Designing a minibinder for a ferredoxin-type domain

A surface that mixes exposed leucines and a tryptophan with glutamates and a glycine-rich loop poses a chemical problem: a binder has to cover the greasy groups without stranding the polar ones away from water. Here that surface belongs to a 2Fe-2S ferredoxin-type domain-containing protein from the Nitrospinae/Tectomicrobia group.

Target sequence: MATVRIENLGIEYEGETGWNLLECDLLREVDHPHDCGGNCACSTCKVAVILGGENLSPQGEDERDTLDAYGWDPDAFRLACQCVIQGGGEIVIRLPDPE

Starting minibinder, 94 residues: PNYTMTVDRDKGEALASWESSSLLSEREGRRLARQIVRDAGLAPDSDVDAMTMDLKYRSANSLLFGLTDKGRTINVLFLQIGNEIQALALARPN

A model of the two together, with the target as the first chain:
């Protein structure tokens, strides 16, 4: 279990190891955009990782390519559907502003 | 499938798991989501049988169903992890 905190929404929950951040958010009714359904084919599930990136699976080449293709810095953003929880620490993220 | 399950009634959660090399079909997922909610006791059986079910999310390795009536939503997420399927059911008020 990891503590997941969504800074700009004021949401906190315990996330399961082995599950990705998008799945965890959707299970908890978090309004997390996901146009491609978590298939690493779009950037709408994009998050900024503020803390705890070591508790998430490493960023893969497909993820980096997708972020870059949509004009996002792959060193600053992750795709939540690719962020598998691997550690029991704290994870702090920001979702895109709703506006 | 024969699954093992743990239930945390204070949080309205149930986690089930079983061996499988592939994710459920949507049809199998609908049947099993309702069964898991019943077996976990997250709502009375007659309520579970009557709840509306929608597929909310689908990926290559996961399915999310929402069971809804006027007073609540129960989400059931299936995830393929290796040779195992894990299902997490979470009952939260709307």

The binder lays strands 3 to 6 against the target's helical residues L22, E23, L26, L27 and R28, and against loop residues including W19, E29, H34 and G37. Each step edits the running best and is compared with it. All structures and effects on binding are a model's predictions, not measurements.

1. G71D, L79R and Q86E make a stronger binder than the starting design, by the model's reckoning. On strand 5, R79 keeps leucine's contact with target W19 while adding a hydrogen bond to the target's G18 backbone and a salt bridge to its E23. Binder E86 hydrogen-bonds to target W19 as glutamine did, and loop residue D71 makes no lasting contact. Target E29 trades a hydrogen bond from binder N75 for a salt bridge with R92. The new charge pairs plausibly help, though no edit is isolated. All three carry forward.

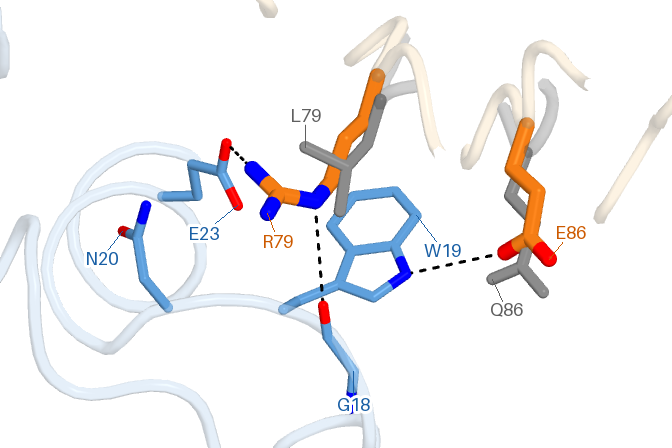
L79R and Q86E near target G18, W19 and E23, with old side chains gray, new ones orange and target residues blue. Dashes in these pictures mark polar contacts in a single prediction; the text counts only contacts that most of the models share.

2. With Y57V, L88W and L90D, predicted binding is far weaker than for the running best. Binder Y57, on strand 3, had covered target L22, L26, H34 and G37, while L88 and L90 on strand 6 met target L27. The variant cannot be placed reliably, so its contacts are unknown. Shrinking, enlarging or charging these side chains could each spoil a hydrophobic fit.

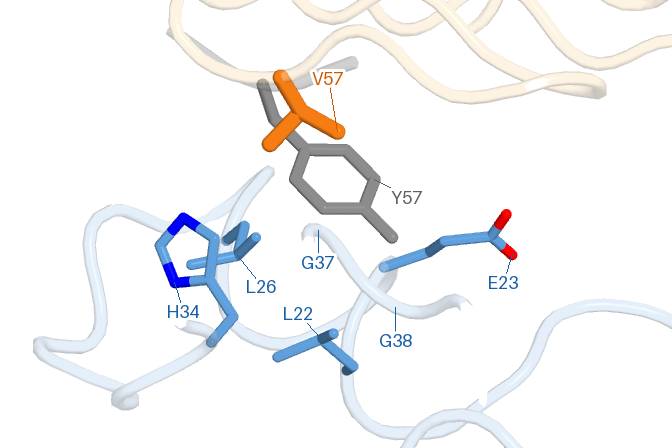
Y57V beside target L22, L26, H34 and G37.

3. Once E28K is made, the binder is predicted to hold the target more tightly. This helix 1 position has no lasting target contact before or after, and binder R79 loses its salt bridge to target E23, so the contacts do not explain the gain. Added positive charge may suit this acidic target from a distance. The edit is kept.

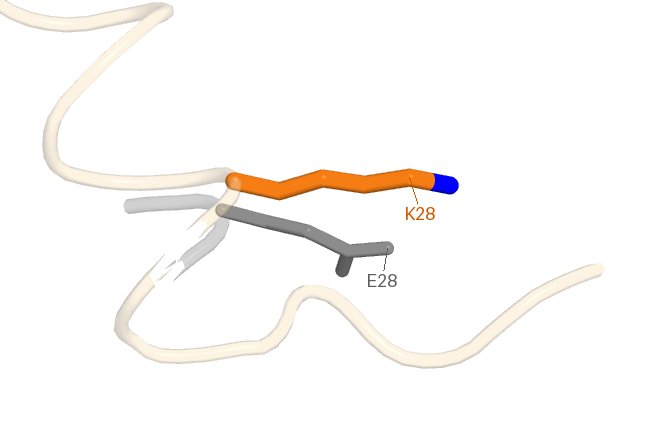
E28K, with no target residue near enough to draw.

4. The model rates the S62Y, T73H and L77N variant a far weaker binder, and finds no dependable placement for it. Binder S62 had hydrogen-bonded to target E23, T73 had grazed target E29, and L77 had rested on target W19, E23 and L27. Crowding at 62 or a polar amide at 77 could be responsible.

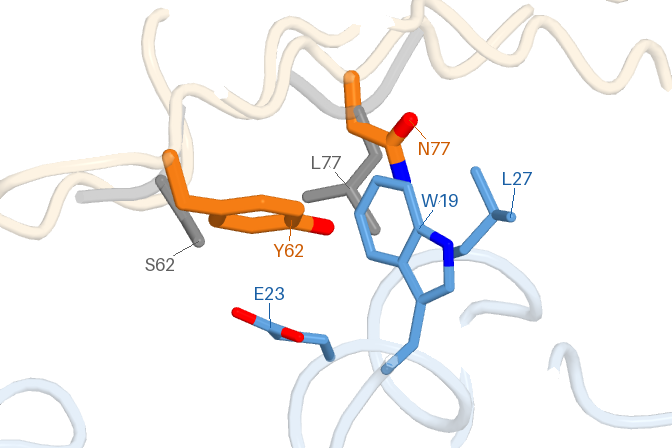
L77N and S62Y near target W19, E23 and L27.

5. For R92G, computed binding strength is far lower than for the running best. Glycine removes the strand 6 side chain that lay against target E29 and formed a salt bridge with it. Binder N75 regains its hydrogen bond to that glutamate, but Y57 loses hold of target G37. The arginine appears to steady more than its immediate surroundings.

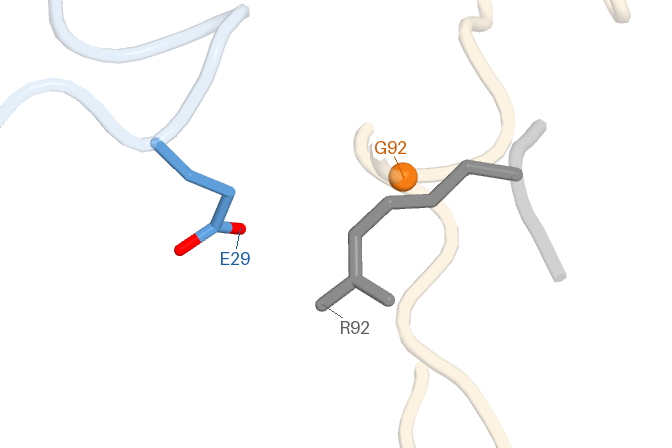
R92G beside target E29.

6. With R58K in place, the binder is expected to bind about as before. Either side chain only brushes target G37 from strand 3, and the charge is unchanged. The running best retains R58.

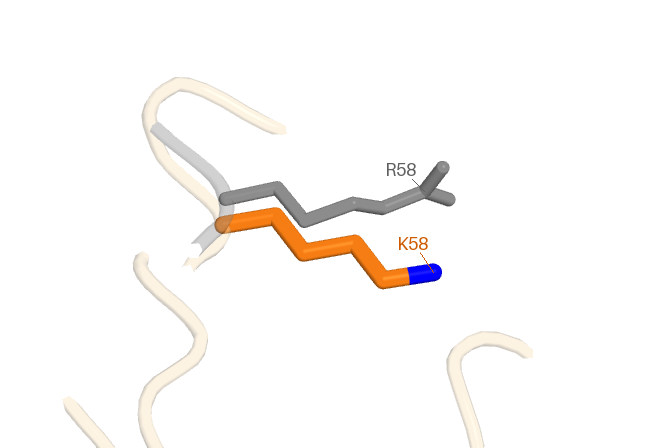
R58K, with no target residue in drawing range.

7. Y57E, L90R and R92K give a far weaker binder, by the model's reckoning. They replace the ring against target L22 and L26, the leucine against target L27 and R28, and the arginine paired with target E29. No trustworthy complex emerges. Putting charges on hydrophobic surface is a likely cost, but the edits cannot be separated.

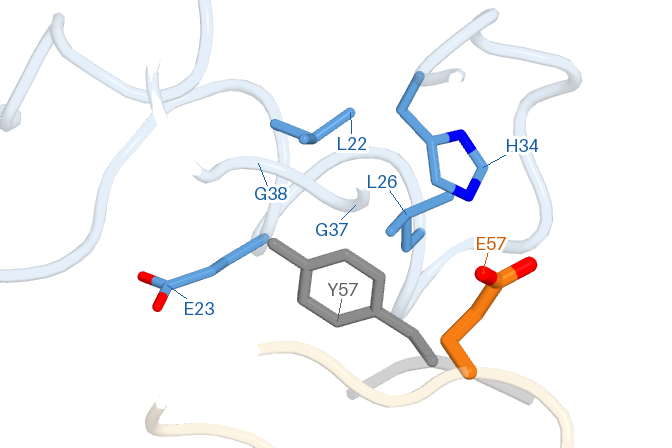
Y57E near target L22, L26, H34 and G37.

8. For S21E, modelled binding seems level with the running best. Neither serine nor glutamate at this loop position engages the target consistently, and the edit is left behind.

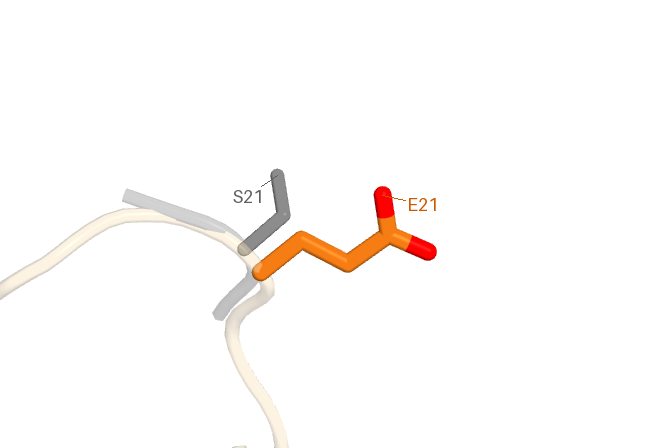
S21E, with no target residue close enough to show.

9. Once T4V, A60I and G66R are introduced, the binder is predicted to bind more tightly. On strand 4, R66 reaches target E29, which glycine did not. Binder N75 now touches and hydrogen-bonds to that glutamate, releasing the target's L27 backbone, while binder K56 loses its salt bridge to target E29. Binder V4 stays off the interface, and I60 only skims target N39, as alanine did. G66R is thus the likeliest contributor, though it is not tested alone. All three carry forward.

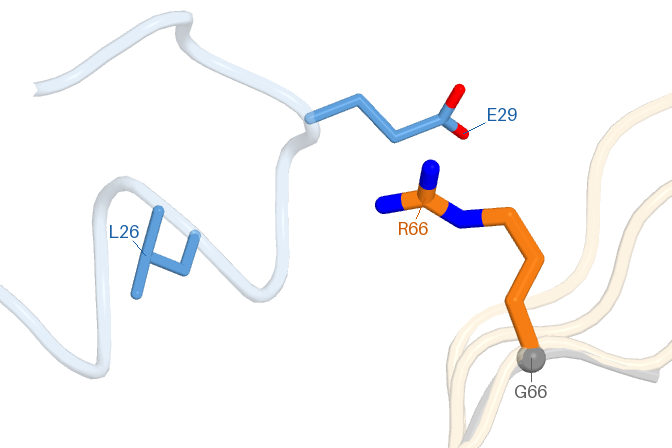
G66R near target L26 and E29.

10. The model judges the Y57Q, I60V and R79P variant far weaker than the running best, and its placement is uncertain. Binder Y57 and R79 had hydrogen-bonded to the backbones of target G37 and G18 respectively, whereas I60 was marginal. Glutamine lacks the broad ring, and proline may distort strand 5.

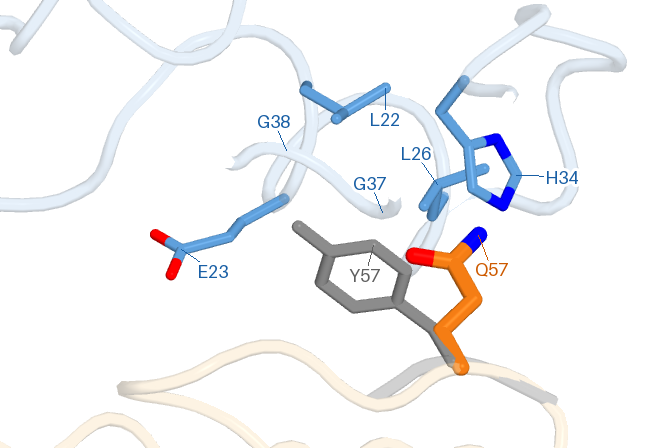
Y57Q, overlaid on the earlier design's pose, near target L22, L26, H34 and G37.

11. For R92W, predicted binding strength is lower than for the running best. Tryptophan still lies against target E29 but cannot form a salt bridge, and a new one from binder R66 does not make up the difference. The loss is milder than with glycine in the earlier design, suggesting that both bulk and charge matter here.

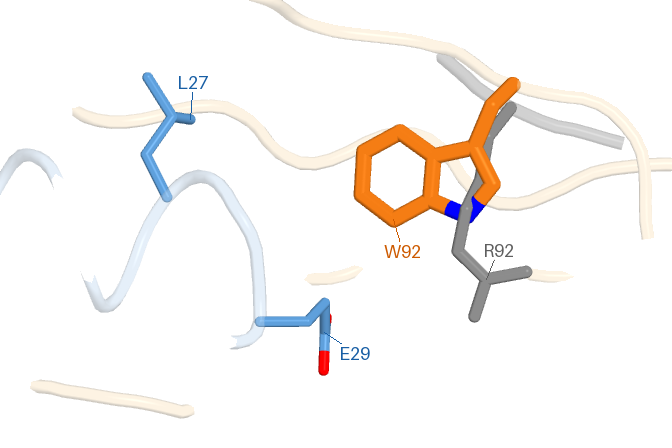
R92W beside target L27 and E29.

12. With R66N, N75R and R92N in place, the binder is expected to bind far more loosely. All three original side chains met target E29, and the variant has no reliable docked arrangement. An arginine at 75 apparently cannot stand in for the group that surrounded this glutamate.

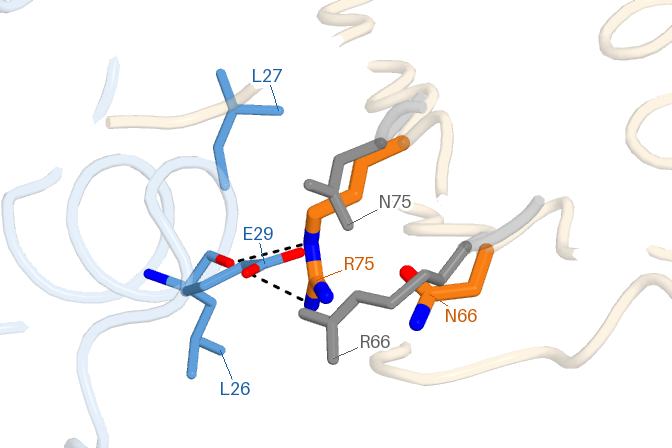
N75R and R66N near target L26, L27 and E29.

13. L88V makes a weaker binder, by the model's reckoning. Valine keeps the strand 6 contacts with target W19 and L27 but no longer reaches target E16. Since both side chains are hydrophobic, leucine's extra length probably accounts for the difference.

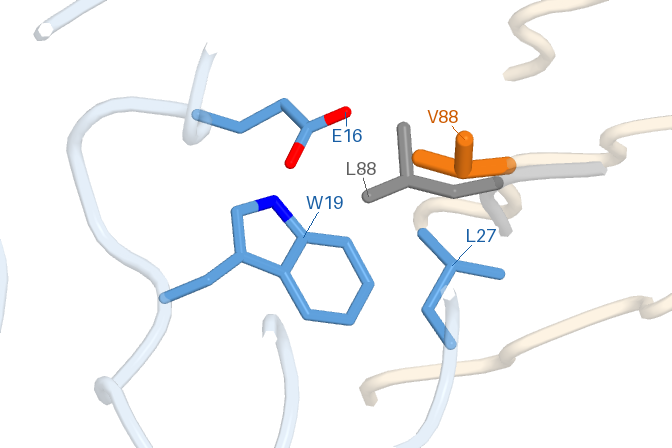
L88V beside target E16, W19 and L27.

14. For Q35E, computed binding is about level with the running best. This helix 1 position makes no persistent target contact as either amide or acid, and glutamine stays.

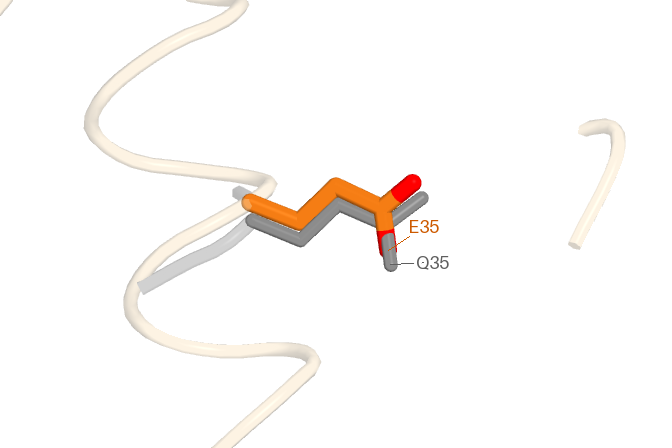
Q35E, with no target residue near enough to appear.

15. Once R66D, L77V and R79M are made, the predicted grip is far looser, and the new contacts cannot be read with confidence. Aspartate might repel target E29, which R66 had touched. Valine shortens the side chain that covered target W19, E23 and L27, and methionine cannot reproduce arginine's hydrogen bond to target G18. Any of these may contribute.

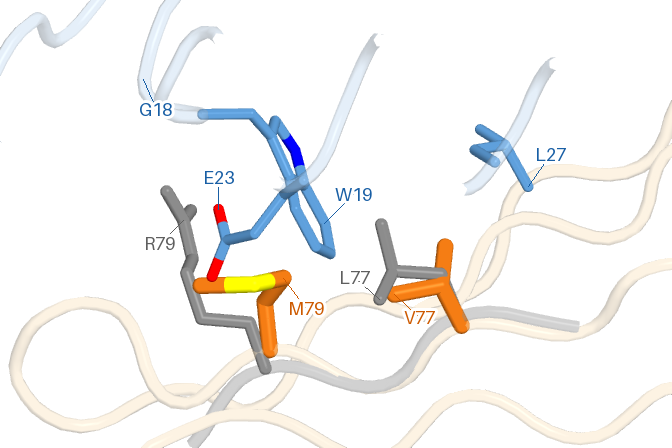
L77V and R79M, overlaid on the earlier design's pose, near target G18, W19, E23 and L27.

16. The model finds the I60S, S62T and I81N variant a far weaker binder. On strand 4, T62 keeps serine's hydrogen bond to target E23 and also presses against it. Binder S60 still only grazes target N39, and position 81 remains off the interface. These contacts do not explain so large a loss.

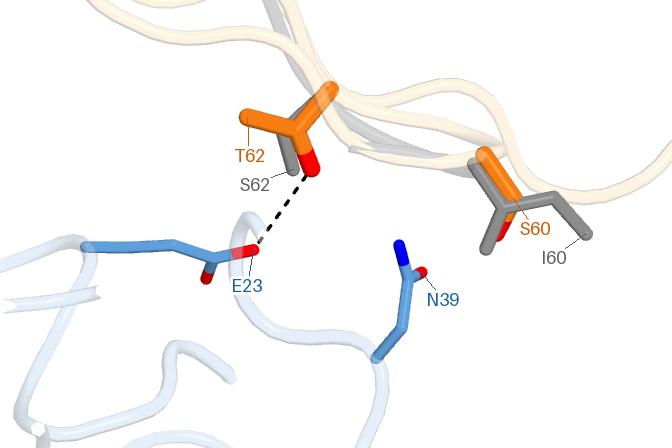
S62T and I60S near target E23 and N39.

17. With I60T, F78W and L88Q, modelled binding strength is lower than for the running best. Binder T60 gains a hydrogen bond to target N39, binder L15 now meets target E16, and position 78 still hardly reaches target W19. Q88 keeps leucine's target partners, E16, W19 and L27, so the cost may lie in setting a polar amide on largely greasy surface, though the other edits could share the blame.

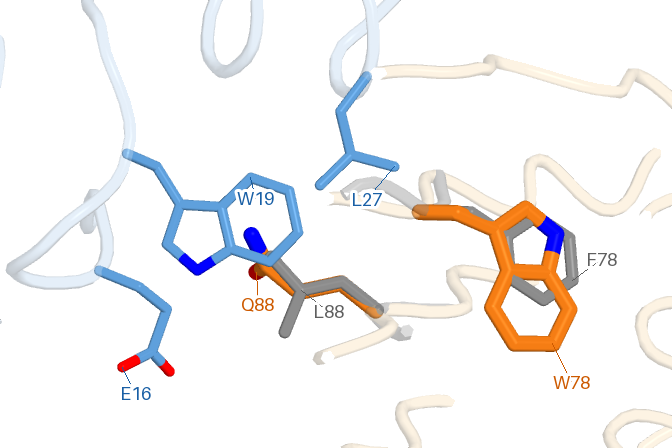
L88Q and F78W near target E16, W19 and L27.

18. With Y57D in place, the binder is predicted to bind far more loosely. Aspartate touches and hydrogen-bonds to target H34 but gives up target L22, L26 and G37. Binder S59 picks up that glycine, yet S62 loses its bond to target E23, L64 and L77 leave target L27, and binder E13 comes near the like-charged target E16. The tyrosine therefore seems to help seat the whole sheet.

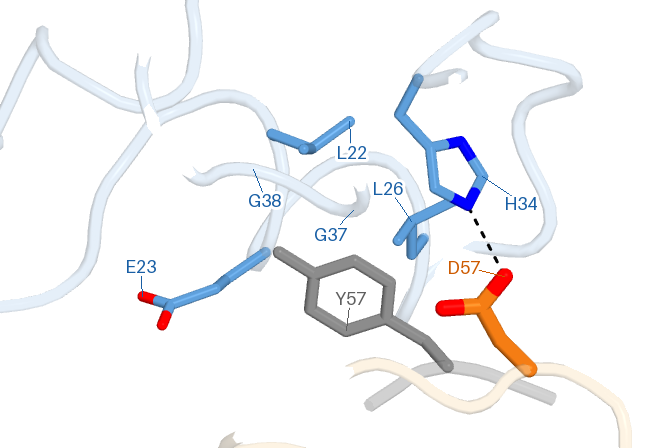
Y57D beside target L22, L26, H34 and G37.

The overall best design comes from step 9 and carries T4V, E28K, A60I, G66R, G71D, L79R and Q86E. Its interface is modelled with confidence, and its predicted binding is far stronger than the start's.

Final sequence: PNYVMTVDRDKGEALASWESSSLLSERKGRRLARQIVRDAGLAPDSDVDAMTMDLKYRSINSLLFRLTDKDRTINVLFRQIGNEIEALALARPN

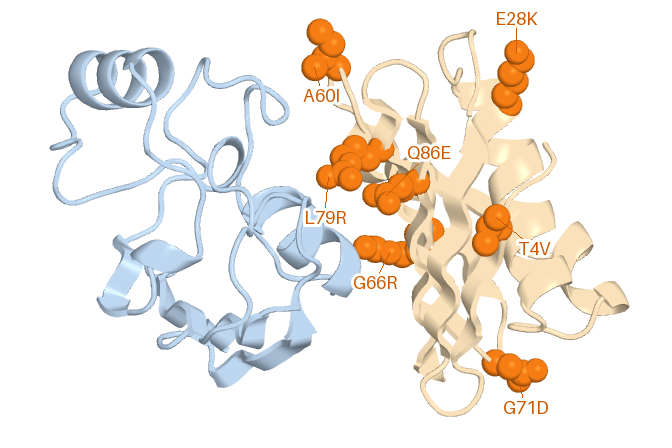
The final complex, with the target pale blue, the binder pale orange and side chains that differ from the start as orange spheres.

The predictions favor a hydrophobic center with polar partners around it. Binder position 57 is best served by tyrosine, which covers target L22, L26 and H34 and hydrogen-bonds to the target's G37 backbone. Leucines at 64, 77, 88 and 90 together cover target W19, L26 and L27, although only 88 is tested alone. At the rim, the favored design surrounds target E29 with R92, R66 and N75, offers S62 to target E23, and sets R79 and E86 against target W19, with R79 also bonding to the target's G18 backbone. The clearest things to avoid are trading the ring at 57 for a small acid, removing the arginine at 92 and shortening the leucine at 88. Combined edits also argue, less directly, against polar or charged replacements for the central leucines.